# Substitutions in a nanobody against a bacterial antibiotic biosynthesis monooxygenase

The target was a bacterial antibiotic biosynthesis monooxygenase: MITRVVKLTIDSHHVEEFIKTFESKQKDIAKFAGCQKVELLYDVACPNILYTISHWDTEDHLQDYRDSGFFEDTWTTVKKLFAGKPEAWSLKQVEA

The starting nanobody, numbered sequentially along its chain, was: EVQLQASGGGFVQPGGSLRLSCAASGSISSILYMGWFRQAPGKEREFVSAILLFLTGDSYYADSVKGRFTISRDNSKNTVYLQMNSLRAEDTATYYCAPVKNLRNLGASDYWGQGTQVTVSS

Modelled complex:
Amino acid sequence: MITRVVKLTIDSHHVEEFIKTFESKQKDIAKFAGCQKVELLYDVACPNILYTISHWDTEDHLQDYRDSGFFEDTWTTVKKLFAGKPEAWSLKQVEA
Amino acid sequence: EVQLQASGGGFVQPGGSLRLSCAASGSISSILYMGWFRQAPGKEREFVSAILLFLTGDSYYADSVKGRFTISRDNSKNTVYLQMNSLRAEDTATYYCAPVKNLRNLGASDYWGQGTQVTVSS
Repeated sequence: MITRVVKLTIDSHHVEEFIKTFESKQKDIAKFAGCQKVELLYDVACPNILYTISHWDTEDHLQDYRDSGFFEDTWTTVKKLFAGKPEAWSLKQVEA
Repeated sequence: EVQLQASGGGFVQPGGSLRLSCAASGSISSILYMGWFRQAPGKEREFVSAILLFLTGDSYYADSVKGRFTISRDNSKNTVYLQMNSLRAEDTATYYCAPVKNLRNLGASDYWGQGTQVTVSS
């Protein structure tokens, strides 16, 4: 299980547009093989800072999504709304 | 440019109620939170309340007003309201509305507009 976290700094003029755009695509992301969940969150204090959190069965599933034409099209659409460089992490749960 | 107009102040007895309005116009698309602030003579300006202007409109309050004041919005009128109930003498102040960029740093705003006076007195 891989948890993918993406931090996006959105131009404050375009936060609602970004949310609407992401919500229109969210169900399609969830249909990719190995995708268990997709969430969009905002920073309560700075609500132009948004996070996507997605859960993938394996790194290969995540990479297949990221290599897809769907991802490329989505990214091309949303990057126009950014006010800063995206940051991303692929994470595993710490097991003791 | 954004323009903010606070109104609805007045004189009221302790225990009374007032409703303030903040009408926004101009370049408002970048405003994510609208806040109410107040300043009594000789005191620093203090945070009262803020509301998120999109989604479900989550609201935040200073401890001193929690349970007595209610912030709300009307998206169709670009207006934010502050319903003030159970007013006390300590609530006497000039009330201002202003955009809030960061809830962790409430003391800085680019726009204050004109305030509206609230006086709570016997």

All structures and changes in binding described here were computed predictions, not measurements.

1. L55F, in CDR2, placed the mutant below its parent, the starting nanobody, in predicted binding. Leu55 had rested against the target's Ile19 and Tyr42, and phenylalanine kept both while also reaching Val15. However, the binder's neighboring Phe54 lost its packing against Val15, Ile19 and Pro47. The ring may have fitted this site less well than leucine, which was retained.

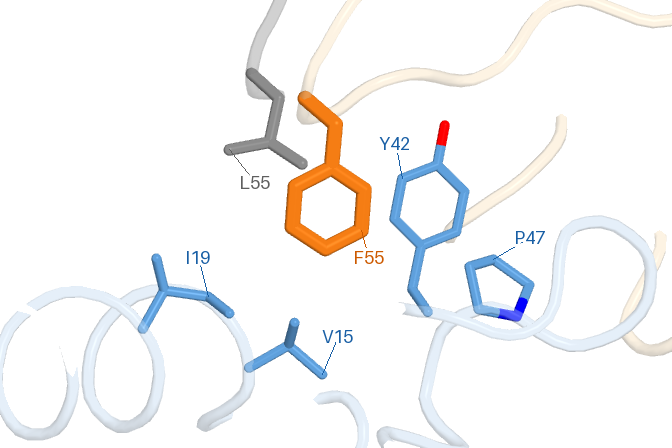
L55F beside target Val15, Ile19, Tyr42 and Pro47, with the old side chain in gray, the new one in orange and target residues in blue. Each close-up shows one of several predicted models, with close polar atoms joined by dashes; only those that persist from model to model count as bonds in the text.

2. With Y33R, in CDR1, the predicted hold on the target was essentially unchanged. Tyr33 had hydrogen-bonded to the backbone of the target's Val44 and lain against Pro47. Arginine did the same and also bonded to the backbone of Ala45, while the binder's Leu32 gained contact with the target's Ser12. The cost of ordering and desolvating a long, charged side chain may have offset these gains. Tyr33 stayed.

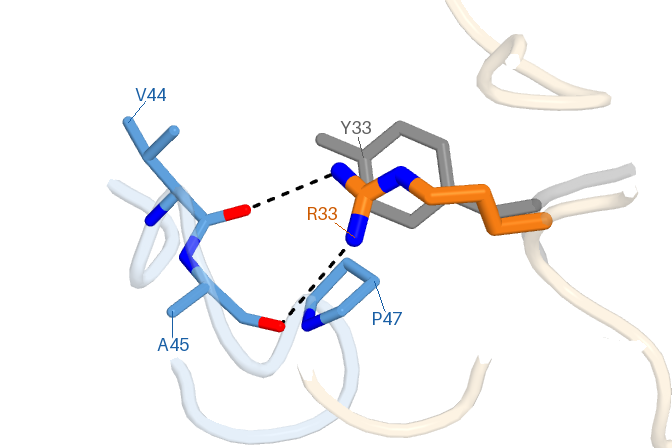
Y33R with target Val44, Ala45 and Pro47.

3. After F54I, in CDR2, the binder was predicted to hold the target more tightly than the parent did. Phe54 had touched the target's Val15, Glu16, Ile19 and Pro47, whereas isoleucine met only the helical residues Val15 and Glu16. Lost contacts do not explain a gain, though a smaller hydrophobic side chain may have sat more comfortably against the helix. This mutant became the parent.

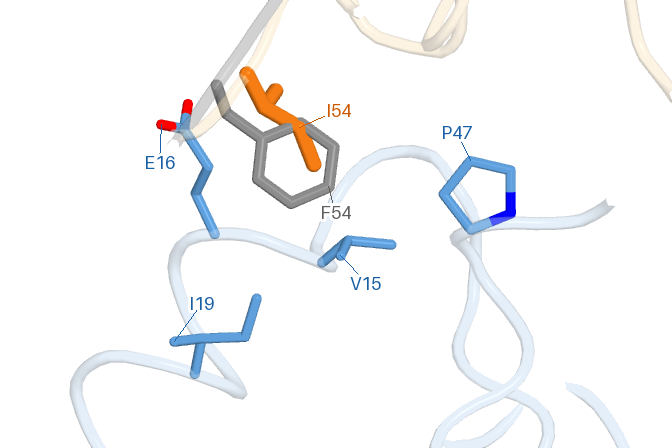
F54I with target Val15, Glu16, Ile19 and Pro47.

4. For the binder carrying L55F, now next to Ile54, the modelled association was disfavored relative to the parent. Phenylalanine again added the target's Val15 to the contacts with Ile19 and Tyr42. This time the binder's Asp58 lost its hydrogen bond to Tyr42. A smaller neighbor had not made the ring acceptable, and Leu55 was kept.

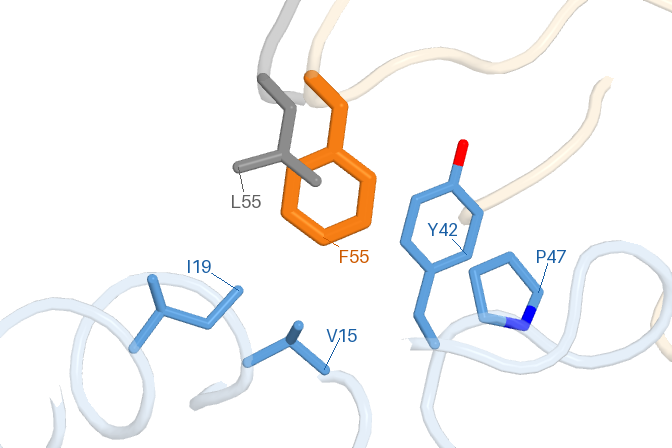
L55F with target Val15, Ile19, Tyr42 and Pro47.

5. The prediction for S30Y, in CDR1, put the mutant level with the parent. Ser30 had lain against Ser12 and His13 in a target loop, and tyrosine touched only His13. The large ring found no new partner, which suggested that extra bulk had little to offer here. The substitution was not carried forward.

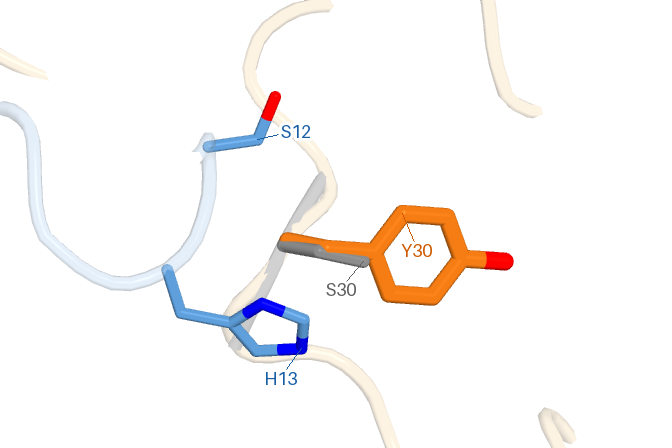
S30Y with target Ser12 and His13.

6. With L52S, in CDR2, the predicted hold on the target loosened sharply. Leu52 had packed against the target's Tyr42 and Pro47, whose rings offer a good surface for an aliphatic side chain. The mutant could not be placed reliably on the target, so its contacts were unknown. Serine was probably too short and polar to cover that surface, and the parent stood.

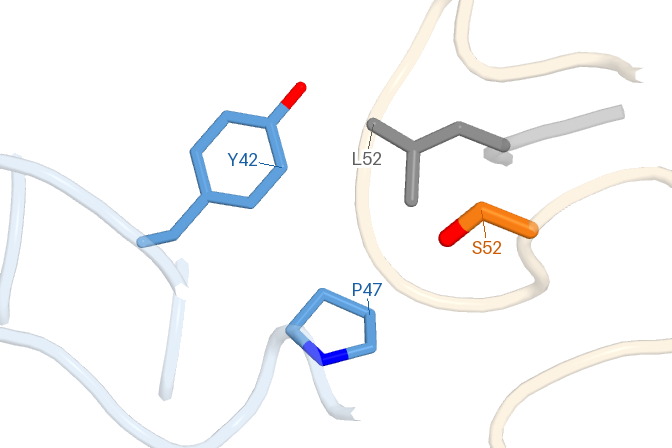
L52S with target Tyr42 and Pro47.

7. After S30G, the binder was expected to grip the target more tightly than the parent did. Serine's packing against the target's Ser12 and His13 gave way to a hydrogen bond from the Gly30 backbone to Ser12. The backbone of the binder's Ser29 also gained a bond to His13. Glycine permits backbone angles that other residues resist, which may have let CDR1 settle against the target loop. This mutant, carrying F54I and S30G, became the parent.

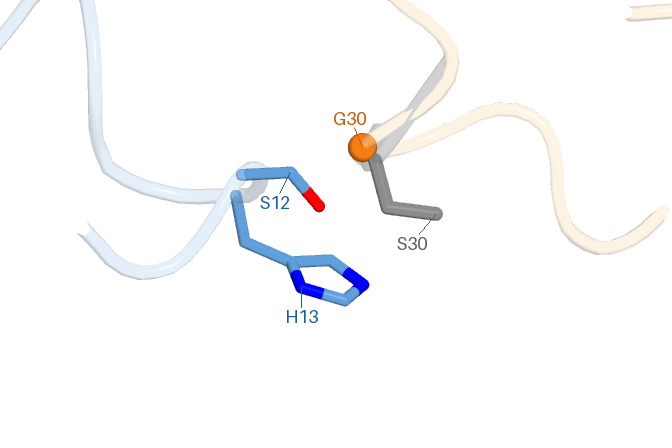
S30G with target Ser12 and His13.

8. For the binder carrying L55F on top of Gly30 and Ile54, the computed association was less favorable than the parent's. As before, the ring kept leucine's contacts with the target's Ile19 and Tyr42 and added Val15. Nothing was lost elsewhere, so the contacts did not explain the decline, and the disturbed neighbors seen earlier were unlikely to be the whole story. Leu55 remained.

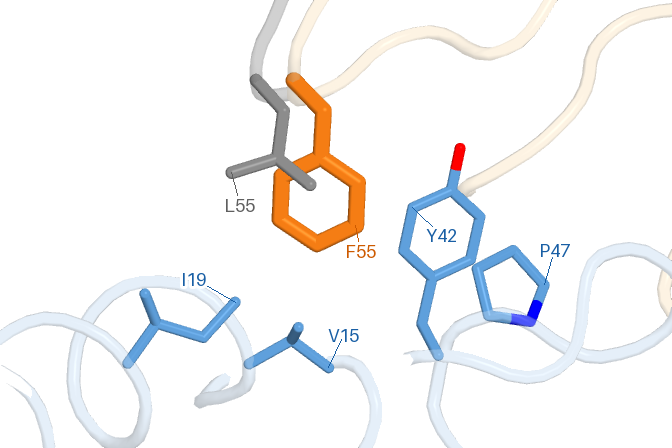
L55F with target Val15, Ile19, Tyr42 and Pro47.

9. N102W, in CDR3, placed the mutant far below the parent in predicted binding. Tryptophan touched the target's Cys46, as asparagine had, but the binder's adjacent Leu103 lost contact with the target's Val44. Replacing a compact polar residue may have shifted this stretch of CDR3. The substitution was dropped.

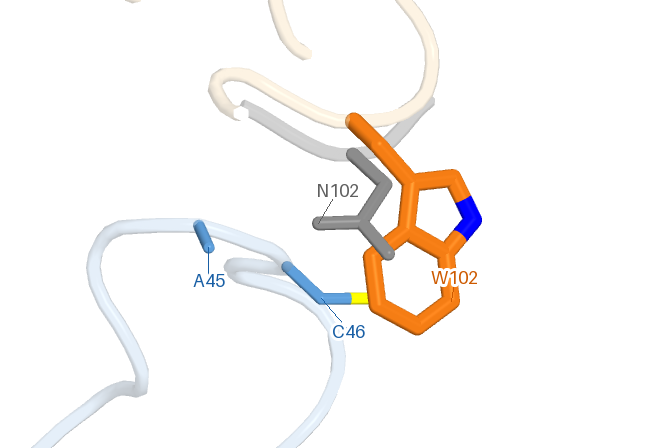
N102W with target Ala45 and Cys46.

10. With L32R, in CDR1, the modelled hold on the target weakened greatly. In the parent, Leu32 nestled against the target's Ser12, Pro47 and Asn48, bridging two loops. No trustworthy binding arrangement emerged for the mutant. A long, charged side chain plausibly suited neither the shape of this site nor its uncharged residues, and Leu32 was kept.

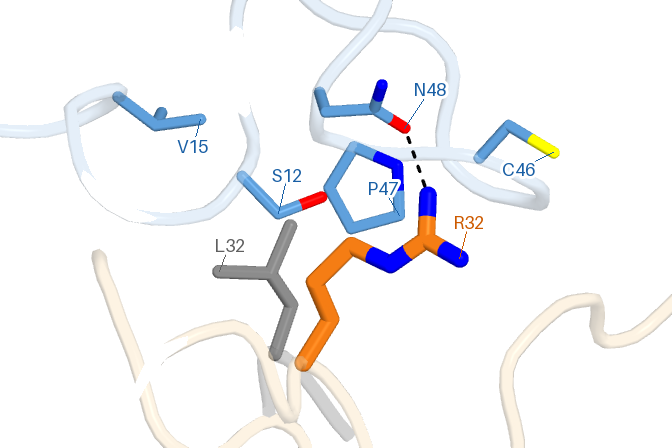
L32R with target Ser12, Val15, Cys46, Pro47 and Asn48.

11. After L52D, the binder was predicted to hold the target far more loosely than the parent did. Its position was too uncertain to show what replaced leucine's contacts with the target's Tyr42 and Pro47. Burying a carboxylate against those rings would be costly, and together with L52S the result pointed to a need for hydrophobic packing here. The parent was unchanged.

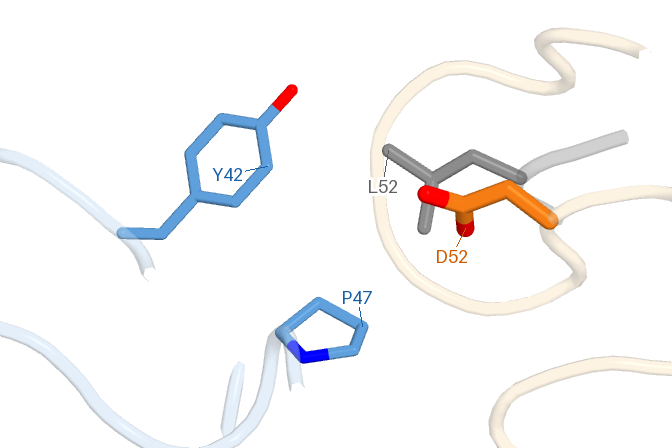
L52D with target Tyr42 and Pro47.

12. For the binder carrying S29G, in CDR1, the predicted association was on par with the parent's. Residue 29 hydrogen-bonded to the target's His13 through its backbone both before and after the substitution. The serine side chain therefore seemed dispensable, and further flexibility brought no evident benefit. Ser29 stayed.

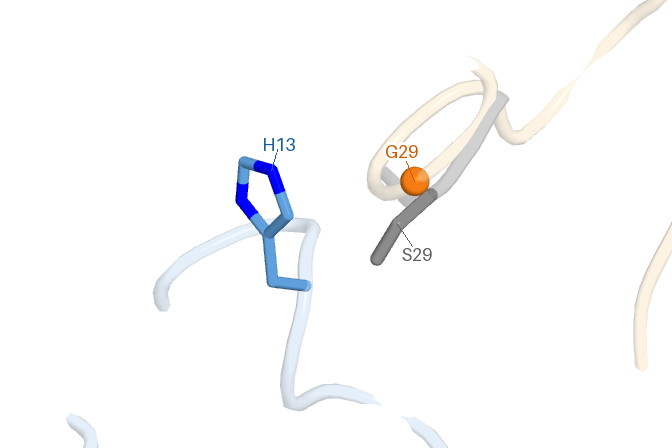
S29G with target His13.

13. The prediction for L103W, in CDR3, put the mutant far below the parent. Leu103 had pressed against the target's Val44 and Ala45 and shared a backbone-to-backbone hydrogen bond with Ala45. The mutant gave no dependable model of the complex. Backbone pairing requires a close approach, which the bulky indole may have prevented, and Leu103 was retained.

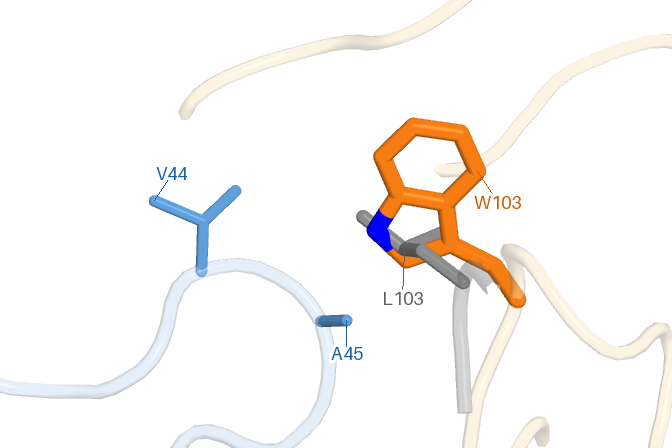
L103W with target Val44 and Ala45.

14. With N102V, the computed hold on the target loosened greatly. Valine preserved the contact with the target's Cys46, yet the binder's Leu103 again came away from Val44. Because valine is much smaller than tryptophan, size alone could not account for both results. Asparagine's polarity or backbone preferences may have supported the loop's shape, and it stayed in place.

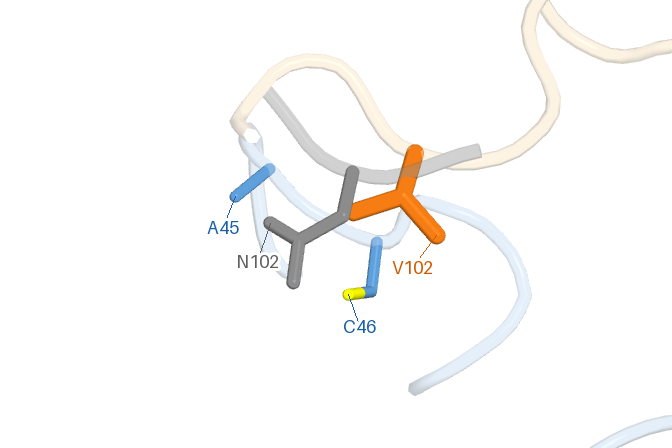
N102V with target Ala45 and Cys46.

15. After L32F, the binder was expected to hold the target much more loosely than the parent did. Phenylalanine kept leucine's contacts with the target's Ser12, Pro47 and Asn48 and added Val15, while the binder's Ser29 gained a further hydrogen bond to His13. However, Gly30 lost its backbone bond to Ser12, and Ile54 lost its contact with Val15. The ring appeared to crowd the very residues introduced earlier, and the mutant was set aside.

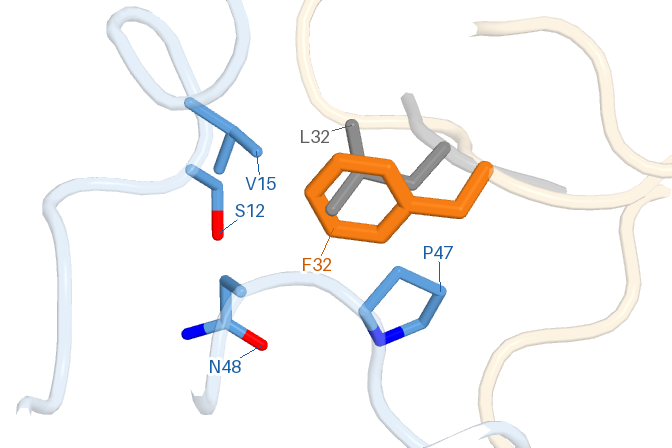
L32F with target Ser12, Val15, Pro47 and Asn48.

16. For the binder carrying L55V, the modelled association was strongly disfavored relative to the parent. Leucine had spanned the target's Ile19 and Tyr42, but the shorter valine reached only Ile19. A new hydrogen bond from the binder's framework Tyr60 to Tyr42 did not make up the difference. With phenylalanine also disfavored, this site seemed to need leucine's particular length and shape, and Leu55 remained.

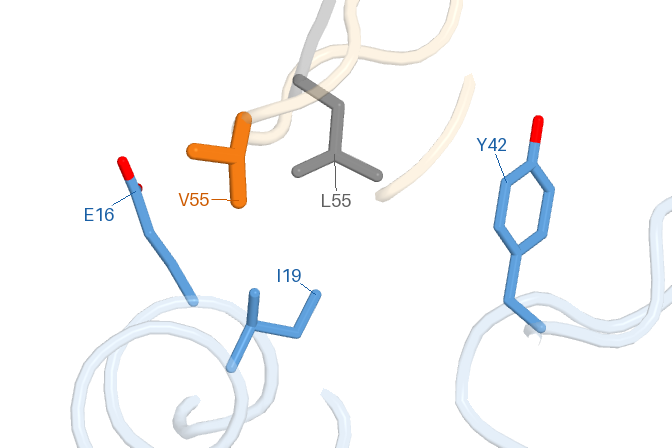
L55V with target Glu16, Ile19 and Tyr42.

17. T56D, in CDR2, left the mutant level with the parent in predicted binding. Neither threonine nor aspartate made a persistent contact with the target, which probably explains why the added charge was tolerated. The backbone of the binder's Leu55 gained a hydrogen bond to the target's Glu16, without apparent benefit. Thr56 was kept.

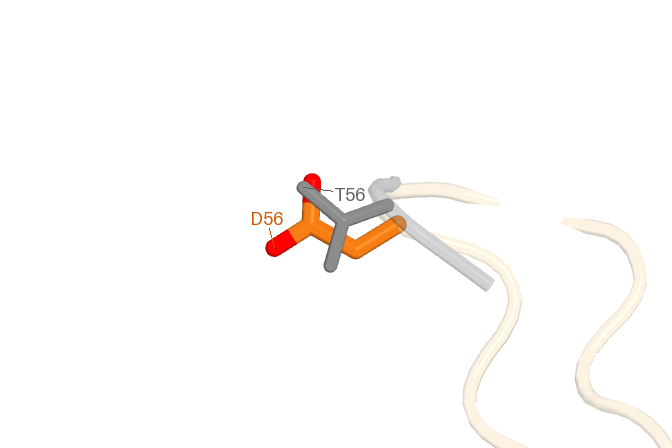
T56D, with no target residue near enough to be shown.

18. With N102Y, the predicted hold on the target became far looser. Tyrosine still touched the target's Cys46, but the binder's Arg104 lost its salt bridge to Asp43 and its packing against Ala45. Over in CDR1, Ser29 lost its backbone bond to the target's His13. As with tryptophan and valine, the losses fell on other residues, consistent with a structural role for Asn102. The parent was retained.

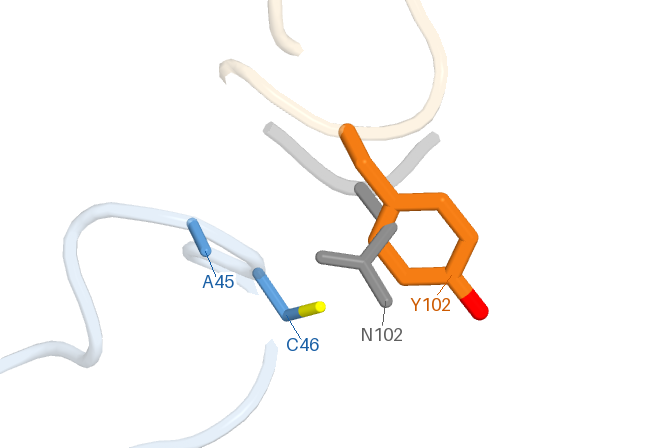
N102Y with target Ala45 and Cys46.

The best design overall carried S30G and F54I: EVQLQASGGGFVQPGGSLRLSCAASGSISGILYMGWFRQAPGKEREFVSAILLILTGDSYYADSVKGRFTISRDNSKNTVYLQMNSLRAEDTATYYCAPVKNLRNLGASDYWGQGTQVTVSS

It was predicted to bind better than the starting nanobody, with moderate confidence in the modelled interface.

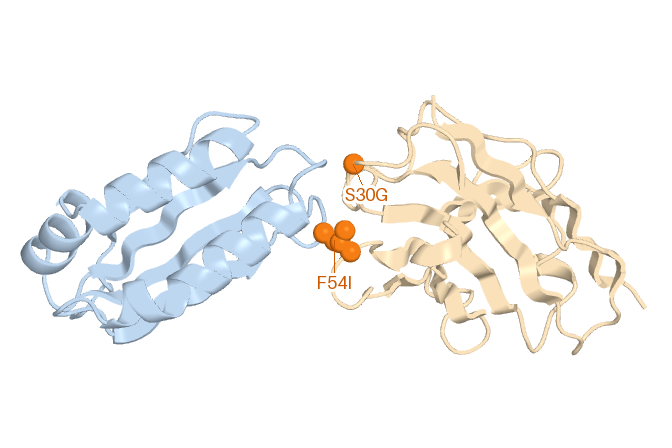
The final complex, with the target in pale blue, the binder in pale orange and the side chains that differ from the start as orange spheres.

Against this target, the predictions favored medium-sized aliphatic side chains on the surface formed by the Val15 to Ile19 helical segment and the Tyr42 to Asn48 stretch. The binder's Leu32 bridged the target's Ser12 to Pro47 and Asn48, Leu52 covered Tyr42 and Pro47, Leu55 spanned Ile19 and Tyr42, and Leu103 lay along Val44 and Ala45. Leucine outperformed every replacement tried at these positions, and isoleucine was preferred to phenylalanine at position 54.

Around that core, the predictions favored glycine at binder position 30, where the CDR1 backbone bonded to the target's Ser12 and His13, and asparagine at 102, which appeared to keep its neighbors in place. The best design also retained hydrogen bonds from Tyr33 to the target's Val44 backbone and from Asp58 to Tyr42, the packing of Tyr60 against Val44, and the salt bridge from Arg104 to Asp43. Of these binder residues only Tyr33 was varied, and arginine served about equally well.

The changes to avoid, according to the predictions, were polar or charged residues at 52, arginine at 32, aromatic rings at 32, 55 and 103, a shorter side chain at 55, and hydrophobic or aromatic replacements at 102. Added contacts alone were a poor guide: the favored substitutions both made a side chain smaller and left the rest of the interface intact.